Nanobody design against an ArpU family transcriptional regulator

The target is a transcriptional regulator of the ArpU family, and the sequence used here may represent just one domain of the protein.

Target sequence: MTKKLLTTAKHAERVLKNYRNFLKVAHLSDKPFSVHGQMLAEEIDRVIEELPGLEKAILVNQYQTRPKERQNRQQFCLDYDISAEDYNQLRNQALVNFAREYLGGVLLTMG

The site is mostly helical. Target residues L54, A57, D79, Y80, D86, Q89, L90 and Q93 lie in helices, while P52, G53, D81 and I82 lie in loops. Together they present a mixture of hydrophobic, polar and acidic side chains.

The binder is a nanobody of 113 residues, numbered sequentially along the chain, as is the target.

Starting sequence: DVQLQASGGGSVQAGGSLRLSCVASQNISNFYSLGWYRQVPGSQRERVALISGDFTIYAGSVEGRFTISRDNAKNSIYLQMNNLKPEDSAVYYCRAYRRREYWGQGTQVTVSS

The predicted pose of the binder on its target:
């Protein structure tokens, strides 16, 4: 994977790590912040839903699922009957594909 | 409720070919992964092939001989099995996974030497 793709994947992960924070902000009473949080969470939802198969499953489990309900990589791989190497390849693909779509590709022009 | 119907098994001589089909009662794009497994009596089911989007995985013993594919319009996945060997004899099951696994009924493949 090229240095640019690795950087793009890191930007996507940074955004996805904030998904549940965007949900919390969406429930606040201060309308400008709650609307912004809701918009970002909805865009994340839209983009993840468009991902194929296991790419979607990985991002859902790792970033959208509540922390106490998340499967670690080992358990995920057992349930889906894939190797850890397959998981890492699929996750990298998912992050790059997320970045290509999120907010019209804004993450691709960063750095 | 998800139903999977596997078909296409049969008896062939070594070196022959078979094509397995599995039809889902729901849109197959709804599943995170789709695959073919096989089982010999007394053993655990083993993964033969898996497809997820454009990503595919094959068991080493079948790589180069078997091809998994899908047709979203027909809600079907397929397993093209070429250059069959007696050790490929088993009951073959299709599997779909989203939040939990769903299995088809098995279809028997018997390869005689």
């Amino acid at each position: 994977m090229t240095k640019k793709l690795l950087t793009t994947a890191k930007h996507a992960e940074r955004v996805l790590k904030n998904y549940r924070n965007f949900l919390k902000v969406a429930h606040l009473s201060d309308k400008p912040f709650s609307v912004h949080g809701q918009m970002l969470a909805e865009e994340i939802d839209r983009v993840i839903e468009e991902l194929p198969g296991l790419e979607k499953a990985i991002l859902v489990n790792q970033y959208q699922t509540r922390p106490k309900e998340r499967q670690n990589r080992q358990q995920f791989c057992l349930d889906y009957d894939i190797s850890a190497e397959d998981y890492n390849q699929l996750r990298n693909q998912a992050l790059v594909n997320f970045a290509r779509e999120y907010l019209g590709g804004v993450l691709l022009t960063m750095g | 409720d998800v139903q999977l119907q596997a078909s296409g098994g049969g008896s062939v001589q070594a070196g022959g070919s078979l094509r397995l089909s599995c039809v889902a009662s729901q849109n197959i794009s709804n599943f995170y992964s789709l695959g073919w497994y096989r089982q010999v009596p007394g053993s655990q089911r083993e993964r033969v092939a898996l497809i997820s989007g454009d990503f595919t995985i094959y068991a080493g013993s079948v790589e180069g001989r078997f091809t998994i594919s899908r047709d979203n319009a027909k809600n079907s996945i397929y397993l093209q099995m070429n250059n069959l060997k007696p050790e490929d004899s088993a009951v073959y099951y299709c599997r779909a996974y989203r939040r939990r696994e769903y299995w088809g009924q098995g279809t028997q493949v018997t390869v005689s030497s």

All structures here are models, and every effect on binding is a computed estimate that has not been tested by experiment.

At the start, the binder's CDR1 loop places Y32 against target G53, K56, A57 and Y80, and S33 against target L54. In CDR2, S52 hydrogen bonds to the backbone of target L54, F55 rests on target D86 and L90, and I57 rests on target I82. The framework residues Y37 and R47 hydrogen bond to target D81, the arginine to its backbone. In CDR3, R95 hydrogen bonds to the backbone of target D79, and Y97 lies against target D79 and Y80.

Each candidate carries mutations in the binder and is compared with the template, meaning the best design so far. The starting design is the first template.

Candidate 1. With F55N+R99K, the nanobody is likely a poorer binder than the template. In the template, F55 of CDR2 covers target D86 and L90, while R99 of CDR3 only grazes target Y80. The candidate cannot be placed confidently on the target, so there are no new contacts to read. Trading a broad aromatic ring for a small amide seems the larger disturbance, but the two mutations arrive together and their effects cannot be separated. Neither is kept.

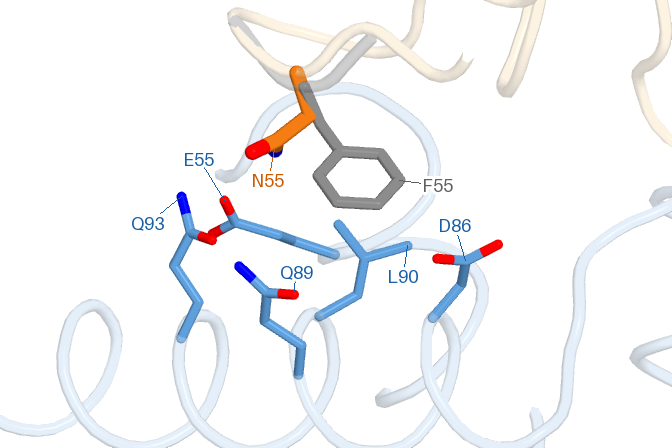
F55N near target D86, Q89 and L90, with the old side chain in gray, the new one in orange and target residues in blue. Dashes in these pictures mark polar contacts in a single prediction; only those that persist from model to model count as bonds in the text.

Candidate 2. For S33I, the prediction is better binding. The serine in CDR1 touches only target L54, whereas isoleucine reaches both L54 and Y80. Elsewhere, binder F55 gains contact with target Q89. A branched hydrocarbon is a natural partner for a leucine and a tyrosine ring, and it probably fills space that the small, polar serine leaves open. This candidate becomes the template.

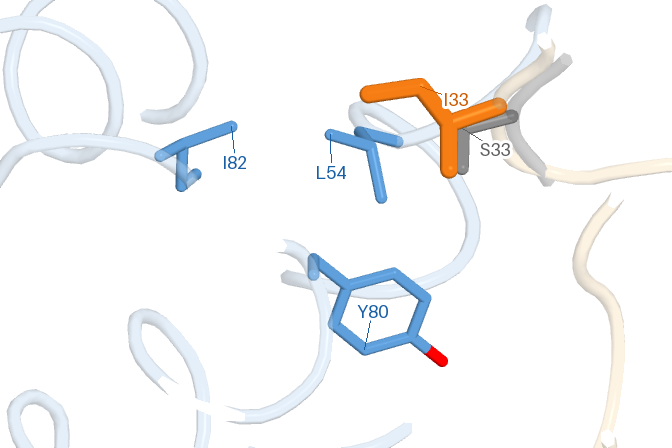
S33I with target L54, Y80 and I82.

Candidate 3. The S52G variant is predicted to bind the target far worse. Binder S52, in CDR2, sits against target L54 and hydrogen bonds to its backbone. Glycine has no side chain to do either job and also makes a loop more flexible, and either change could explain why the modeling yields no reliable complex. The template keeps its serine.

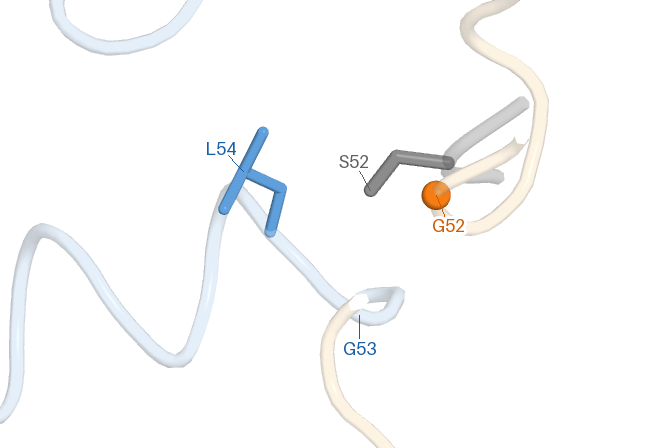
S52G beside target G53 and L54.

Candidate 4. Predicted binding with S52R worsens sharply. Again the position of the binder is uncertain. Arginine has hydrogen bond donors, but they lie at the end of a long chain, poorly placed to replace serine's short reach to the backbone of target L54. Since removing the side chain and enlarging it both do badly, the position appears to need a small polar group. The mutation is dropped.

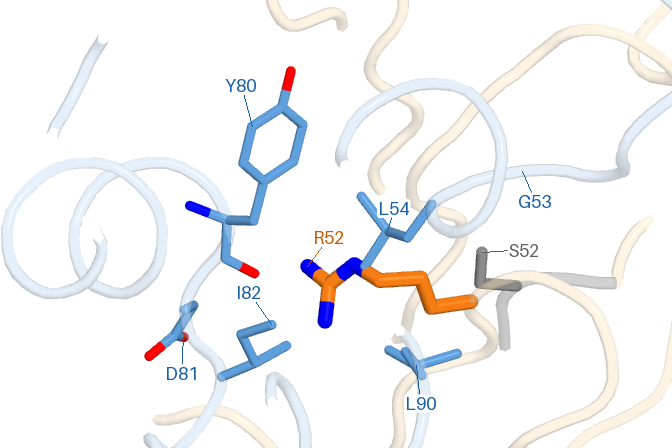
S52R laid onto the earlier design's pose, among target residues including G53, L54, I82 and L90.

Candidate 5. L50K+G53L likely gives a much poorer binder than the template. Both CDR2 positions make only faint contact beforehand, binder L50 with target Y80, D81 and I82, and binder G53 with target P52. No dependable pose emerges afterward. Lysine may bring a charge into a sheltered space, or leucine may crowd a turn that suits glycine, but the pair does not tell us which matters. The template stands.

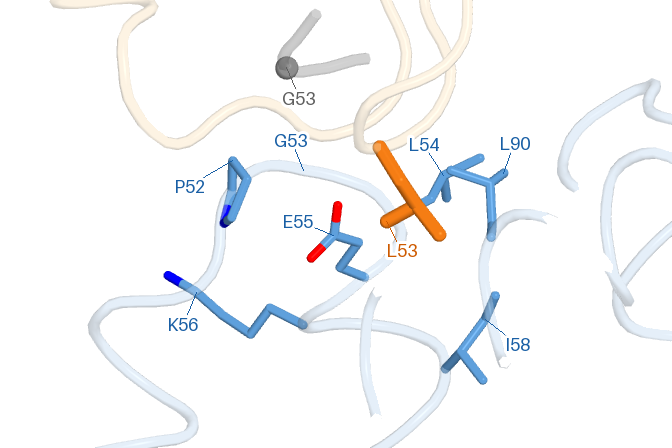
G53L laid onto the earlier design's pose, near target P52, G53, L54 and E55.

Candidate 6. S29D likely brings no change in binding. Neither the serine nor the aspartate at this CDR1 position keeps a steady contact with the target, so the added charge presumably faces solvent. Belonging to a binding loop does not by itself make a residue part of the interface. The template retains S29.

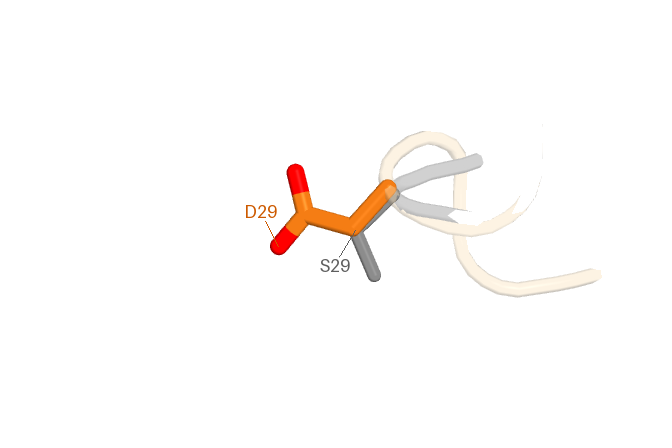
S29D, with no target residue close enough to be drawn.

Candidate 7. The F55K variant is expected to bind the target much less well. In the template, binder F55 spreads over target D86, Q89 and L90. One might imagine a lysine pairing with D86, but the candidate has no convincing pose in which to see such a bond. The likely lesson is that a thin, flexible, charged side chain cannot replace a flat ring on this helix. F55 stays.

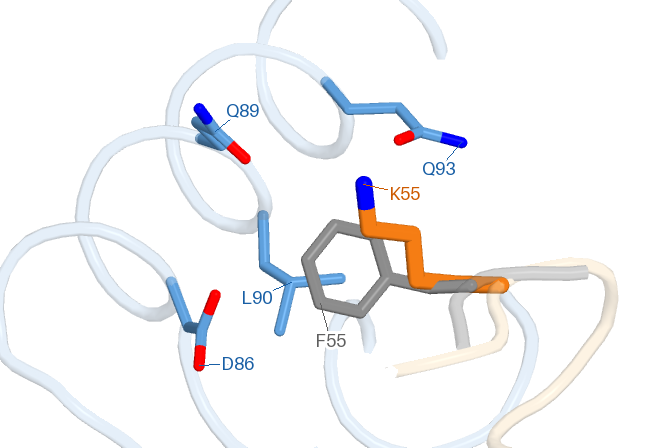
F55K facing target D86, Q89, L90 and Q93.

Candidate 8. Predicted binding with F55A falls steeply. Alanine only brushes target L90 and gives up the ring's contacts with D86 and Q89. Nearby, binder I57 also loses its contact with target I82. This suggests that the ring both supplies contact surface and helps seat the neighboring part of CDR2. The alanine is discarded.

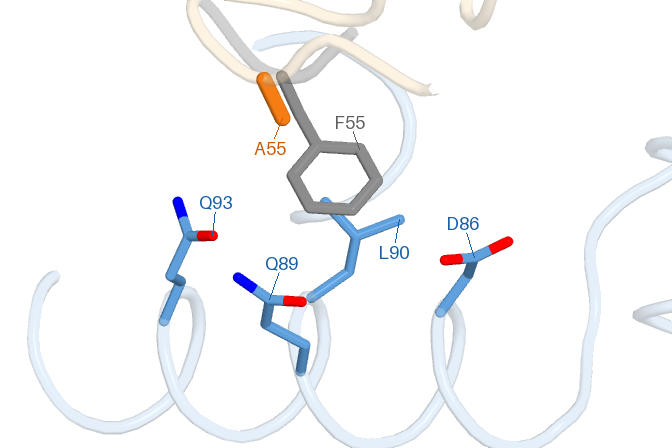
F55A opposite target D86, Q89, L90 and Q93.

Candidate 9. With F55M, the nanobody is likely a far poorer binder than the template. Methionine keeps the contact with target L90 but not those with D86 and Q89. It is hydrophobic and fairly large, so those properties alone seem insufficient. Taken with the other replacements here, the result points to the breadth and rigidity of an aromatic ring. The template is unchanged.

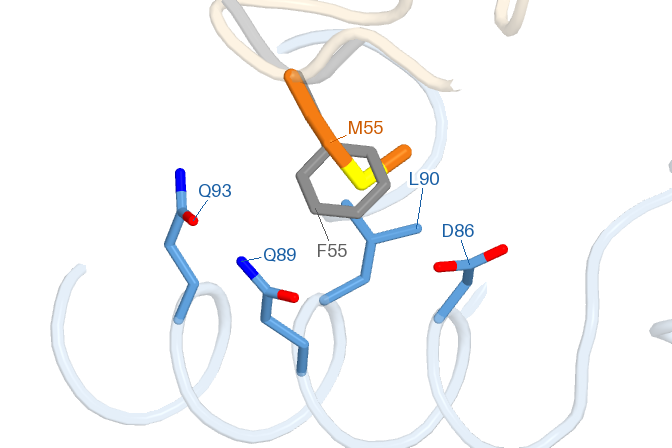
F55M alongside target D86, Q89, L90 and Q93.

Candidate 10. Y32D likely means better binding. In the template, this CDR1 tyrosine lies against target G53, A57 and Y80, and its backbone hydrogen bonds to the backbone of target L54. Aspartate preserves the backbone bond and the contact with Y80, gives up G53 and A57, and adds a hydrogen bond to Y80. A carboxylate is a good acceptor for a tyrosine hydroxyl, and that directed bond may be worth more than the lost surface. This candidate becomes the template, carrying S33I+Y32D.

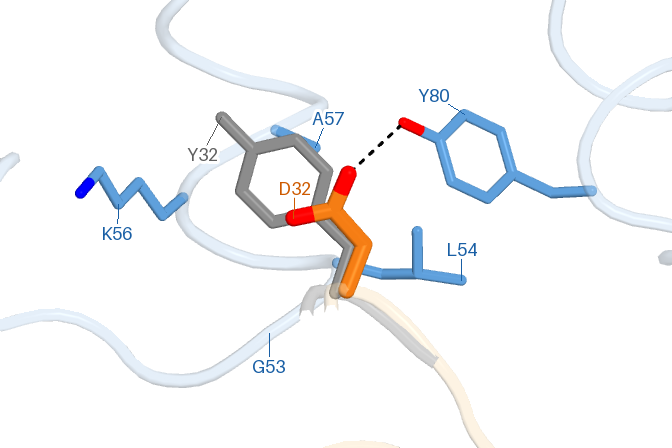
Y32D with target G53, L54, A57 and Y80.

Candidate 11. The D32E+F55M variant is predicted to bind the target far worse. Glutamate keeps the aspartate's interactions with target L54 and Y80 and also reaches A57. Methionine once more holds target L90 while losing D86 and Q89. Because F55M alone is strongly unfavorable in candidate 9, it could account for the whole decline, and the effect of D32E itself remains open. Neither mutation is carried forward.

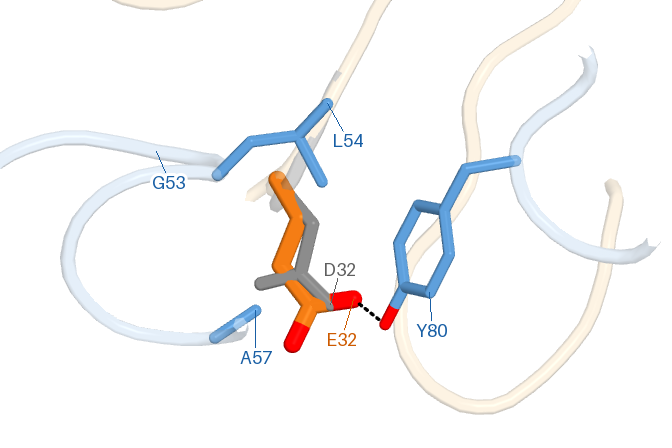
D32E with target G53, L54, A57 and Y80.

Candidate 12. Modeled binding with L50W worsens greatly. Where binder L50 lightly touches target Y80, D81 and I82, tryptophan presses against D81 and I82. The surroundings suffer: binder R47 loses its hydrogen bond to the D81 backbone, binder F55 loses target D86, and binder I57 loses target I82. The bulky indole probably acts as a wedge, making its own contacts at the expense of its neighbors. The template keeps L50.

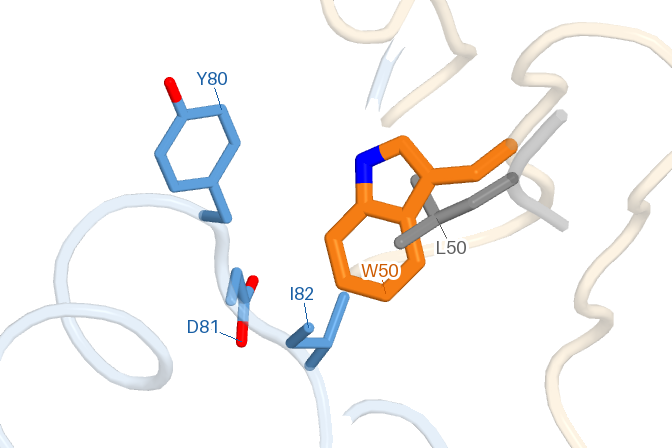
L50W next to target Y80, D81 and I82.

Candidate 13. S52Y likely makes a much poorer binder than the template. Tyrosine has a hydroxyl, as serine does, but carries it at the far end of a ring, and the modeling does not settle on a trustworthy complex. Along with glycine and arginine, this suggests that the hydrogen bond to the backbone of target L54 needs a short side chain in a tight space. S52 remains.

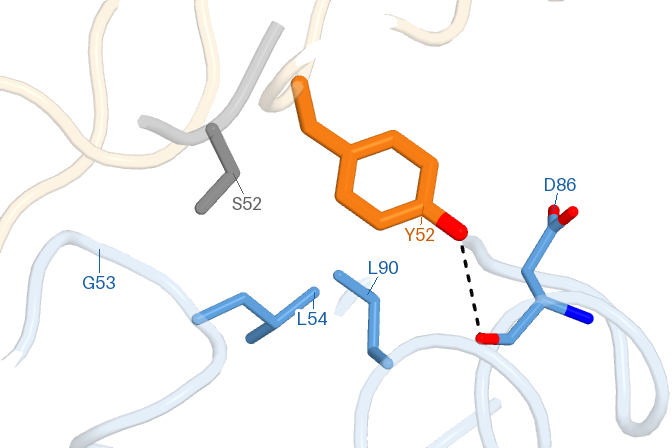
S52Y near target G53, L54, D86 and L90.

Candidate 14. For Y97S, the prediction is about the same binding. In the current template, this CDR3 tyrosine rests on target Y80, while serine makes only marginal contact with it. The ring's contact therefore seems to contribute little, and a small neutral residue is tolerated. With no clear gain, the template retains Y97.

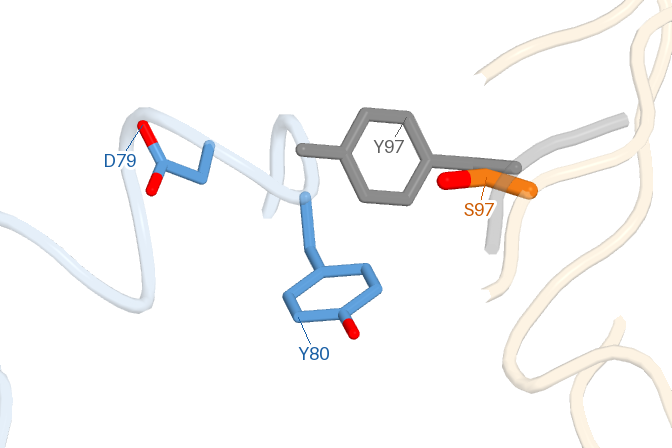
Y97S beside target D79 and Y80.

Candidate 15. The I57M variant is expected to bind the target worse. Binder I57, in CDR2, now lies against target I82 and D86, whereas methionine loses I82 and scarcely reaches D86. Binder R47 gains a salt bridge with target D81, but this apparently does not compensate. The compact, branched isoleucine probably fits against I82 better than a flexible, unbranched chain does. The mutation is set aside.

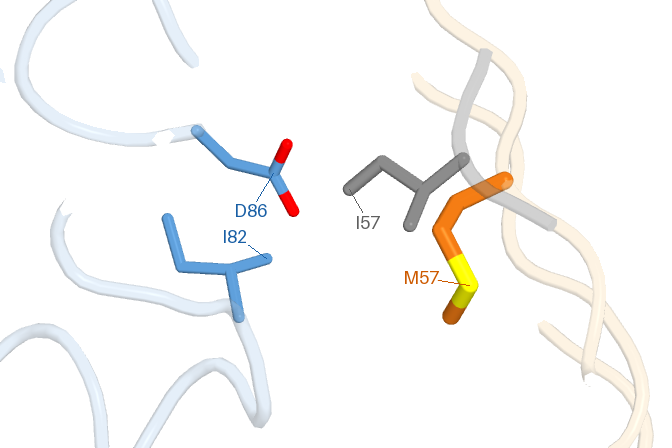
I57M with target I82 and D86.

Candidate 16. Predicted binding with F55Y+E101P improves. Tyrosine keeps the ring's contacts with target D86, Q89 and L90 and adds hydrogen bonds to D86 and Q89. Binder position 101, in CDR3, has no steady target contact as either glutamate or proline. The new hydroxyl is an attractive explanation, but proline could act indirectly through loop shape or the removal of a negative charge, and neither mutation is tried alone. Both enter the template.

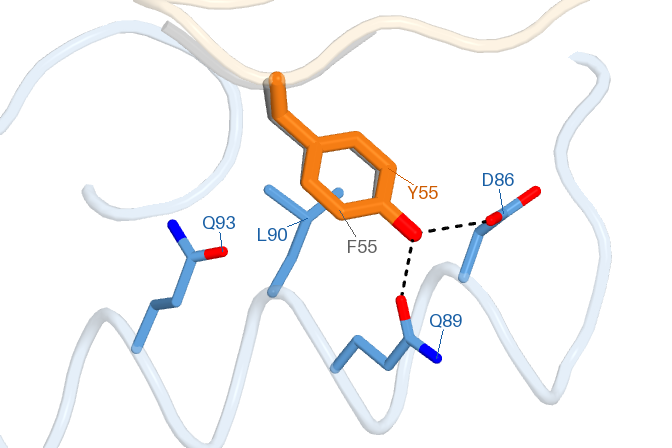
F55Y with target D86, Q89, L90 and Q93.

Candidate 17. With Y97E, the nanobody is likely a far poorer binder than the template. Binder Y97 here lies against target D79 and Y80, and the glutamate variant has no reliable pose. Since serine is tolerated at this position, loss of the ring is an unlikely explanation on its own. Repulsion between the new carboxylate and target D79 fits both results better. The template keeps Y97.

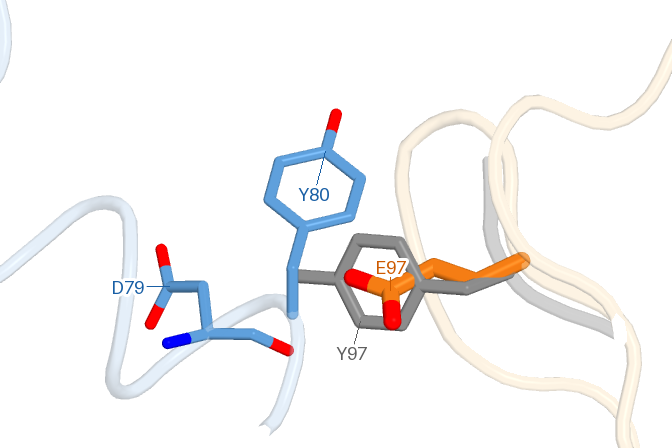
Y97E laid onto the earlier design's pose, beside target D79 and Y80.

The best design overall is candidate 16, which carries Y32D+S33I+F55Y+E101P. It is predicted to bind far better than the starting design, and its interface is modeled with confidence.

Final sequence: DVQLQASGGGSVQAGGSLRLSCVASQNISNFDILGWYRQVPGSQRERVALISGDYTIYAGSVEGRFTISRDNAKNSIYLQMNNLKPEDSAVYYCRAYRRRPYWGQGTQVTVSS

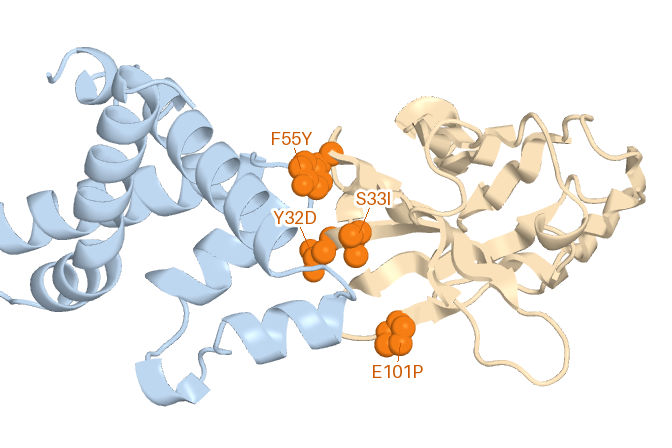
The whole final complex, with the target in pale blue, the binder in pale orange and the side chains that differ from the start as orange spheres.

The predictions favor a binder that engages several neighboring patches of this target. At target L54 and Y80, they favor a branched hydrophobic residue at binder position 33, an aspartate at 32 to hydrogen bond with Y80, and a serine at 52 to reach the L54 backbone. Against target D86, Q89 and L90, they favor an aromatic ring at binder position 55, which in the best design is a tyrosine that also makes hydrogen bonds. Target I82 is better served by isoleucine than by methionine at binder position 57. Binder Y37 and R47 hydrogen bond to target D81 in the final model, although neither is varied here.

The predictions disfavor removing or enlarging the side chain at binder position 52, replacing the ring at 55 with a nonaromatic residue, and forcing a bulky residue into 50. Binder position 97 tolerates a small neutral side chain, but a negative charge there, next to target D79, is best avoided.